Mutations in a minibinder against sarcosine oxidase subunit gamma

The target is sarcosine oxidase subunit gamma from Alphaproteobacteria.

Target sequence: MAKKHNLPLRGVNSDGASVQVNEVEVGYLVQLAGWGNFADAADKALRSQSLSIPTDYRAPVSRGMMTVWRIAPDRVLVRSDSKLEFASTNDLVALDLSQARVCLTLDGPGTAGLLSRVIALDFDELLFPIGTFVQTSLHHVGVLVERQRRDQLTVIIPTTWARSLTDYLISHLALAV

Starting binder: SREERLEAFLREEIHEDIDFIEGMGDEDDDEEKEEILERFANLLEDYYEEYGEDMVRRAYYGP

A model of the two together, with the target as the first chain:
């Protein structure tokens, strides 16, 4: 019987720094992907929502509760609290990934320390600034990590692996009282 | 066609999970593998609801 952890959960690193792990609703998540003149087609599609295609693979474009990540030259991921519809074109398609991803938030002074033990990145704020994201590997699974604040990071995880990865993260913490 | 392109990207999503699941070794926890397979099956059901049985079958098995 595998251990199941109820979220939200507060734990501590070995140095006593706390981390709260919480699952939050991803809302609506759509991948725009394409061929040919994808960048112009995606930018046009995003302008109807007062968004634009990101030019930076580490910094999203955001407006209100909408976020756009450029995850490849021919792909963007769009998150929203309301359903967005994108007209099909010859240069892109929209794939609804709302059920394919789970979102975790990690909050507390121990968050960078925890993540540095399980992700091969430097989580120093100078090297991972607030408002930036990376695509990386967590326990061999591809994830998107975004820094919301100094001590708060968001991890977007494939649904198939979400329970396994959550339990893996929690296994690196001692439970708080 | 747009349908063919959508099917191709759905195939990438589905086969990323399949390839990783097939790459899991005997050292992986059997209970963890069962949880992963259950979540994958549930996701496929969600895709069937969203995109229809024919497209998902073609994405999974090939044209």
């Amino acid at each position: 019987m595998a251990k199941k952890h109820n979220l939200p959960l507060r734990g501590v690193n070995s140095d006593g720094a706390s981390v709260q792990v919480n699952e939050v609703e991803v809302g609506y998540l759509v991948q725009l992907a394409g061929w040919g003149n994808f960048a112009d087609a995606a930018d046009k599609a995003l302008r109807s929502q007062s968004l634009s295609i990101p030019t930076d693979y580490r910094a999203p474009v955001s407006r209100g509760m909408m976020t756009v990540w450029r995850i490849a030259p021919d792909r963007v991921l769009v998150r929203s609290d309301s359903k967005l519809e994108f007209a099909s074109t010859n240069d892109l398609v929209a794939l609804d990934l709302s059920q394919a991803r789970v979102c975790l938030t990690l909050d507390g002074p121990g968050t960078a320390g925890l993540l540095s033990r399980v992700i091969a990145l430097d989580f120093d704020e100078l090297l991972f600034p607030i408002g930036t994201f990376v695509q990386t590997s967590l326990h061999h699974v591809g994830v998107l990590v975004e820094r919301q604040r100094r001590d708060q990071l968001t991890v977007i995880i494939p649904t198939t692996w979400a329970r396994s990865l959550t339990d893996y993260l929690i296994s690196h913490l001692a439970l708080a009282v | 066609s747009r349908e063919e392109r959508l099917e191709a990207f759905l195939r990438e999503e589905i086969h990323e999970d399949i390839d990783f699941i097939e790459g899991m070794g005997d050292e992986d926890d059997d209970e963890e593998k069962e949880e992963i397979l259950e979540r994958f099956a549930n996701l496929l059901e969600d895709y069937y609801e969203e995109y229809g049985e024919d497209m998902v079958r073609r994405a999974y098995y090939g044209p």

All structures and outcomes here are a model's predictions, unverified by experiment.

1. Problem: Is the candidate with I21V in helix 1 and L43I in helix 2 a stronger binder than the start? Solution: No, it is predicted to be far weaker. Originally, Ile21 rests on target Trp161, and Leu43 on target Gln99 and Ala100. The candidate cannot be placed reliably. Both mutations stay hydrophobic, so shape may matter. The start remains the running best.

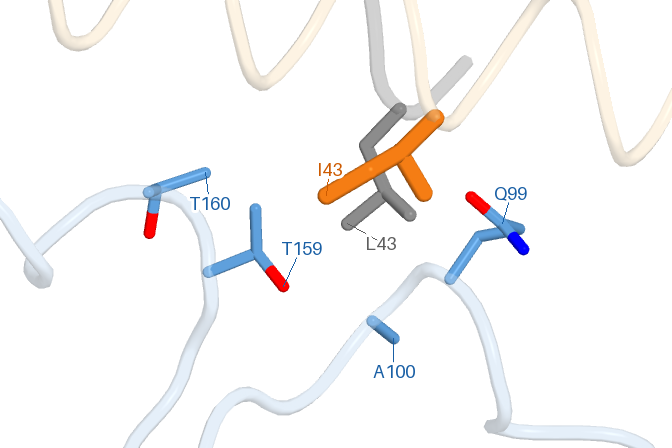
L43I near target Gln99 and Ala100, with the old side chain gray, the new one orange and target residues blue. The close-ups each come from a single predicted structure, whose polar contacts are dashed; only those that persist from model to model count as bonds in the text.

2. Problem: Is the effect of D17S (helix 1) and E50Y (helix 2) on affinity positive, negative, or null? Solution: Strongly negative, the model predicts. Asp17 hydrogen-bonds to target Thr160 and Trp161, while serine reaches only Thr160. Binder Ile21 also loses Trp161. Tyr50 removes a like charge beside target Asp96 but hardly touches it, so any relief seems outweighed.

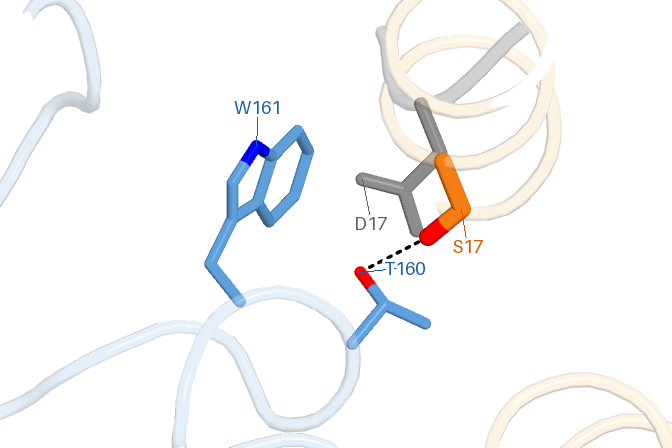
D17S with target Thr160 and Trp161.

3. Problem: Should I prioritize L6Y (helix 1) with R39Y (helix 2)? Solution: No particular reason; predicted binding is about unchanged. Position 6 trades target Leu95 for Ser88, Val93 and Ala94. Position 39 loses target Arg163 and a hydrogen bond to Thr159, but packs against Gln99, Ala100, Thr159 and Thr160. Binder Asp17 loses its hydrogen bonds, so gains and losses may cancel.

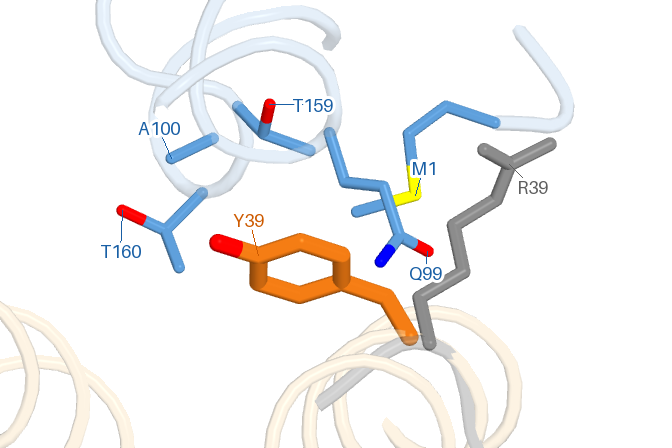
R39Y among target Gln99, Ala100, Thr159 and Thr160, with the old binder laid onto the new pose.

4. Problem: Can I order E31W with L43A, both in helix 2, without worrying about losing binding? Solution: No, binding is expected to drop sharply. Glu31 normally hydrogen-bonds to the backbone of target Met1 and Ala2. Alanine removes most of the side chain that meets target Gln99 and Ala100. With no trustworthy pose, either mutation could be responsible.

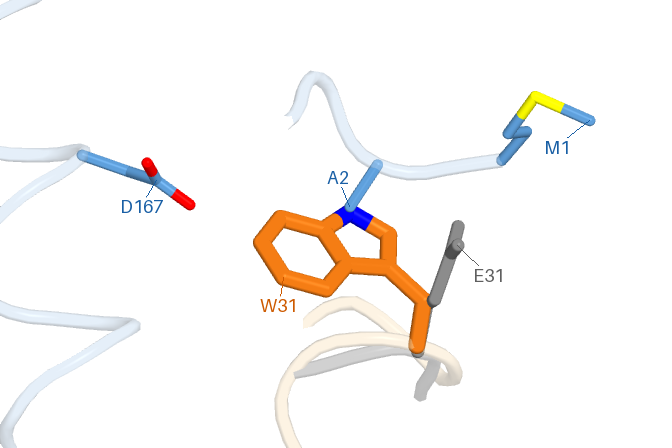
E31W near target Met1, Ala2 and Asp167, with the candidate laid onto the earlier pose.

5. Problem: Is the L6A candidate a stronger binder? Solution: No, it is modelled as weaker. Leu6 lies against target Leu95, whereas alanine touches Val93 instead. A lone methyl group probably covers too little of this hydrophobic strand.

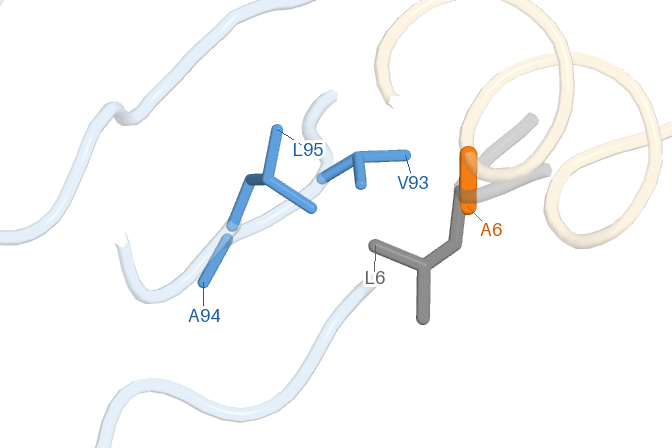
L6A with target Val93, Ala94 and Leu95.

6. Problem: Is the effect of D17E and F20E, both in helix 1, positive, negative, or null? Solution: Negative for predicted affinity. Glu17 keeps the hydrogen bond to target Thr160 but not to Trp161. Glu20 bonds to Trp161 but loses phenylalanine's contact with target His140. Binder Glu32 also loses its bond to target Ser164. Placing a charge against an aromatic surface may be costly.

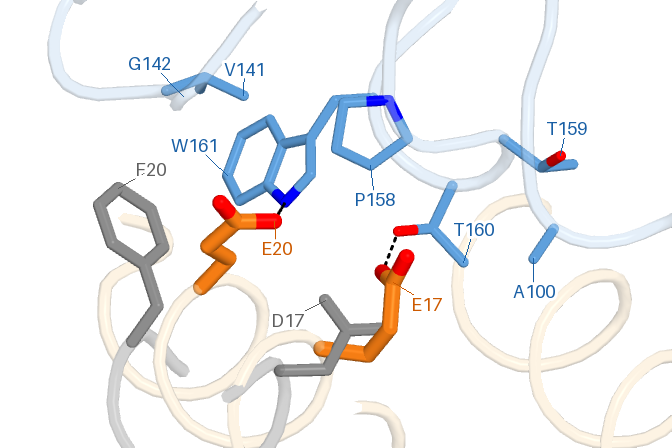
D17E and F20E near target Val141, Thr160 and Trp161.

7. Problem: Should I prioritize D17L with F20S? Solution: No, deprioritize it; computed binding falls steeply. Leu17 touches target Thr160, but its side chain cannot form aspartate's hydrogen bonds. Ser20 offers target Trp161 less surface than phenylalanine, and binder Ile21 loses that tryptophan. Polar and hydrophobic losses may both contribute.

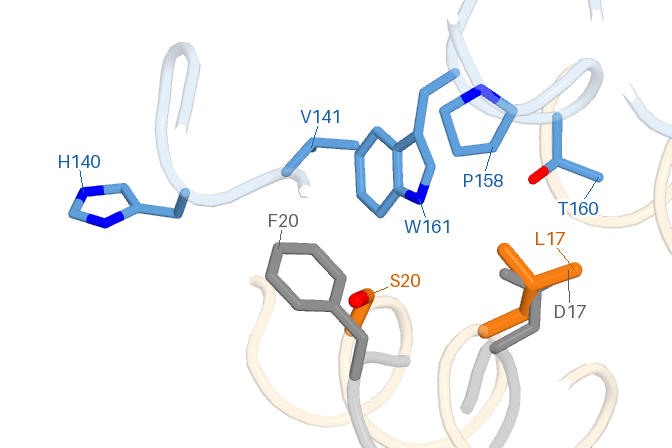
F20S and D17L near target His140, Thr160 and Trp161.

8. Problem: Can I safely order L6G with E13R, both in helix 1? Solution: No, predicted binding drops greatly, and the pose is uncertain. Glycine removes the side chain that covers target Leu95. Glu13 rests on target Leu97 and forms a salt bridge with Arg101, which an arginine would probably repel.

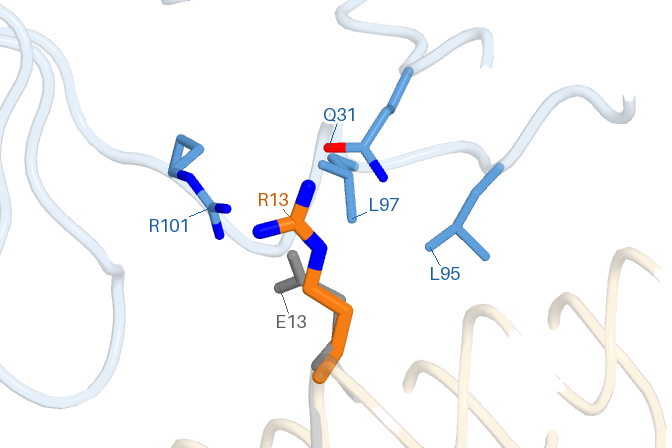
E13R near target Leu97 and Arg101, with the candidate laid onto the earlier pose.

9. Problem: Do R2Q (helix 1) and F40I (helix 2) make a stronger binder? Solution: No, a much weaker one is predicted, with no dependable placement. Beforehand, Arg2 touches target Ser88 and Phe40 only grazes target Thr160. These modest contacts do not explain so large a loss.

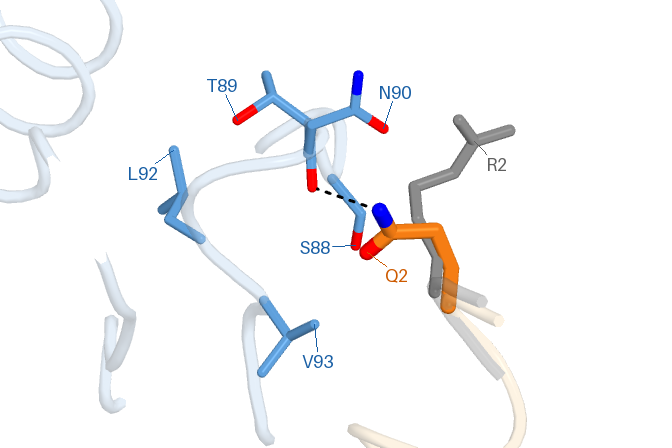
R2Q near target Ser88, Thr89 and Asn90.

10. Problem: Is the effect of E13R with E31H positive, negative, or null? Solution: Strongly negative for modelled affinity, and the complex is unresolved. The mutations remove the acids that engage target Arg101 and the target's N-terminal backbone. Charge reversal at binder position 13 is again a suspect, although it is not isolated.

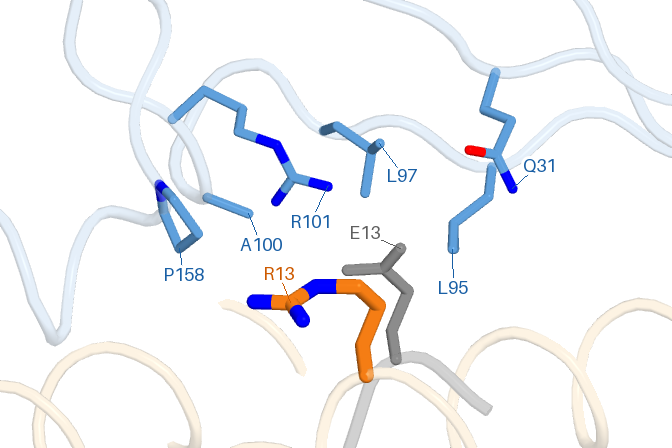
E13R with target Leu95, Leu97 and Arg101.

11. Problem: Should I prioritize E32R with D46S, both in helix 2? Solution: No particular reason; expected binding stays about level. Arg32 gives up glutamate's hydrogen bond to target Ser164 and merely brushes Ala2 and Asp167. Ser46 meets target Gln99 as aspartate does, while binder Ile21 loses target Trp161. Neither acid appears essential.

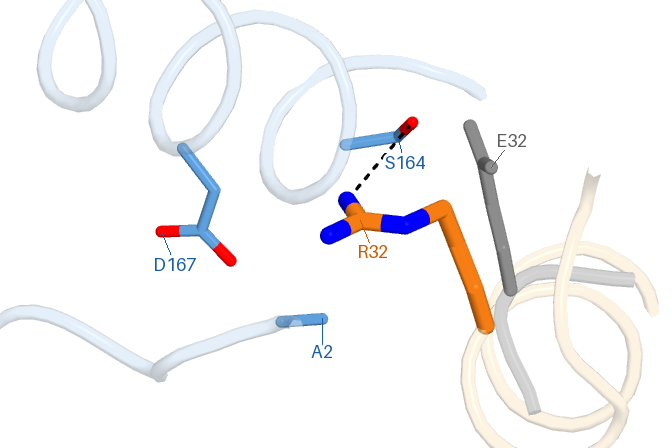
E32R with target Ala2, Ser164 and Asp167.

12. Problem: Can I order D28Y (loop) with E35D (helix 2) without losing binding? Solution: Yes, binding is predicted to improve. Asp28 has no steady partner on the target, whereas Tyr28 packs against target Trp161. Asp35 retains glutamate's contact with target Arg163. The new aromatic contact is a plausible cause, but neither mutation is tested alone. Both are carried forward in the new running best.

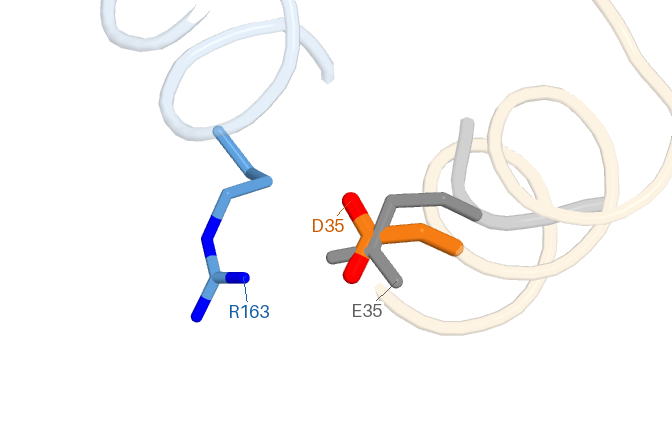
E35D with target Arg163.

13. Problem: Does adding F9V in helix 1 give a stronger binder? Solution: Yes, it is predicted to be stronger. Valine keeps phenylalanine's contacts with target Ala33 and Trp35, and exchanges Arg75 and Val93 for Leu95. Binder Leu6 now reaches target Val93 too. The smaller hydrophobic side chain may let the helix settle better against the strands. This candidate becomes the running best.

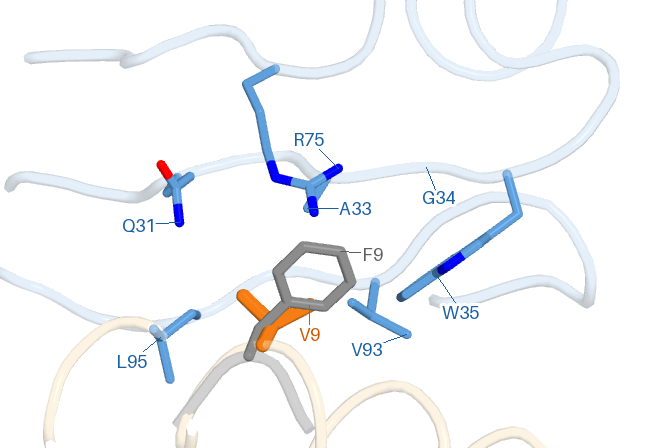
F9V among target Ala33, Trp35, Arg75, Val93 and Leu95.

14. Problem: Is the effect of R2Q with L6M positive, negative, or null? Solution: Roughly null for computed affinity, so the running best stands. Gln2 only skims the target around Ser88, where arginine packs. Met6 covers target Val93 and Leu95 as leucine does, suggesting that a similarly sized hydrophobic residue suffices. Tolerance of R2Q here also points toward F40I in candidate 9, although the backgrounds differ.

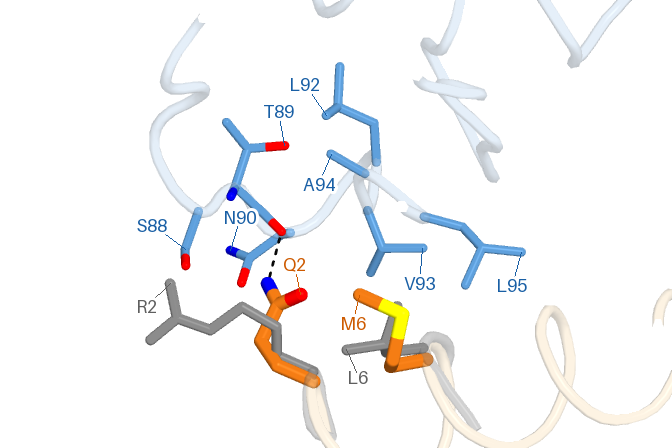
R2Q and L6M near target Ser88, Val93 and Leu95.

15. Problem: Should I prioritize R5A (helix 1) with L43E? Solution: No; predicted binding falls a long way. Ala5 keeps target Trp35 but loses arginine's hydrogen bond to the Asn90 backbone. Glu43 keeps target Ala100 and bonds to Thr160, but loses Gln99. Binder Leu6 and Asp46 also lose contacts, and new ones around the binder's loop apparently cannot compensate. Neither mutation is kept.

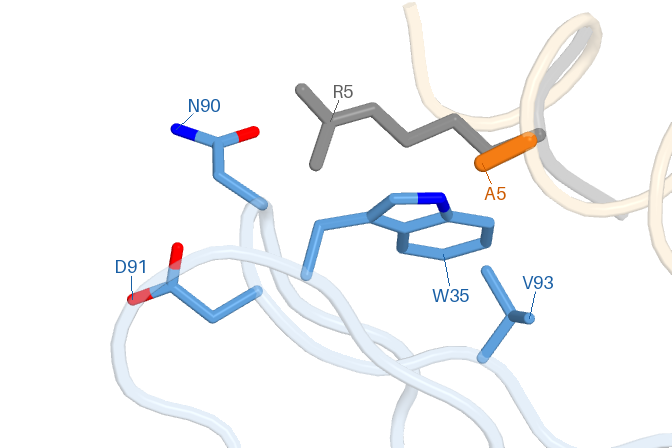
R5A near target Trp35 and Asn90.

16. Problem: Can I order R2P with F20L without worrying about binding? Solution: Yes, it is expected to improve. Position 2 moves from target Ser88 to Thr89, and proline is often tolerated at a helix's start. Leu20 touches target Val141 and Trp161, just as Phe20 does in the running best, so the contacts do not clearly explain the gain. Both mutations are kept.

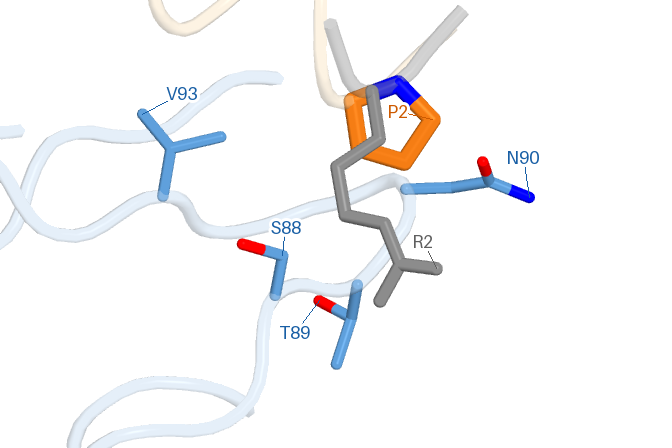
R2P near target Ser88 and Thr89.

Candidate 16 is the best overall. It carries R2P, F9V, F20L, D28Y and E35D, has a confidently modelled interface, and is predicted to bind far better than the start.

Final binder: SPEERLEAVLREEIHEDIDLIEGMGDEYDDEEKEDILERFANLLEDYYEEYGEDMVRRAYYGP

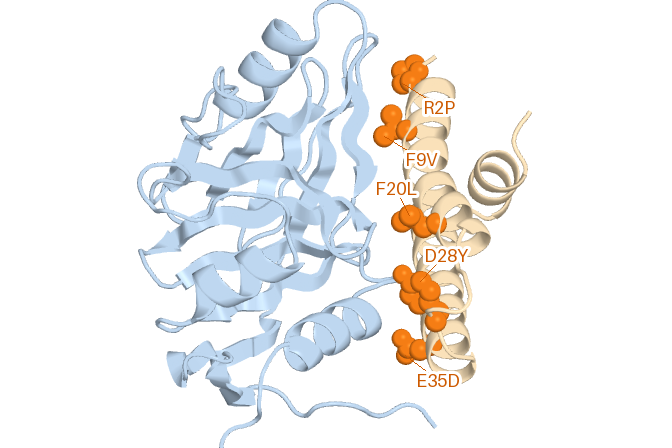
The final complex, with the target pale blue, the binder pale orange and side chains that differ from the start as orange spheres.

The predictions favor hydrophobic cover for two target patches. Around target Trp161, the binder uses Leu20, Ile21, Met24, Tyr28 and Ile36. Across target Ala33, Trp35, Val93 and Leu95, it uses Leu6, Val9, Leu10 and Tyr51. Single mutations give the clearest evidence on size: valine beats phenylalanine at position 9, while leucine beats alanine at position 6.

The favored designs also keep binder Leu43 against target Gln99 and Ala100, acidic Glu13 opposite target Arg101, Asp17 bonded to target Thr160 and Trp161, and Arg5 bonded to the backbone of target Asn90. Binder positions 32 and 46 appear more forgiving.

The predictions disfavor a very small residue at binder position 6. They also weigh against arginine at 13, polar residues at 20, and replacing Asp17, Phe40 or Leu43, although these warnings rest on paired mutations and are less certain.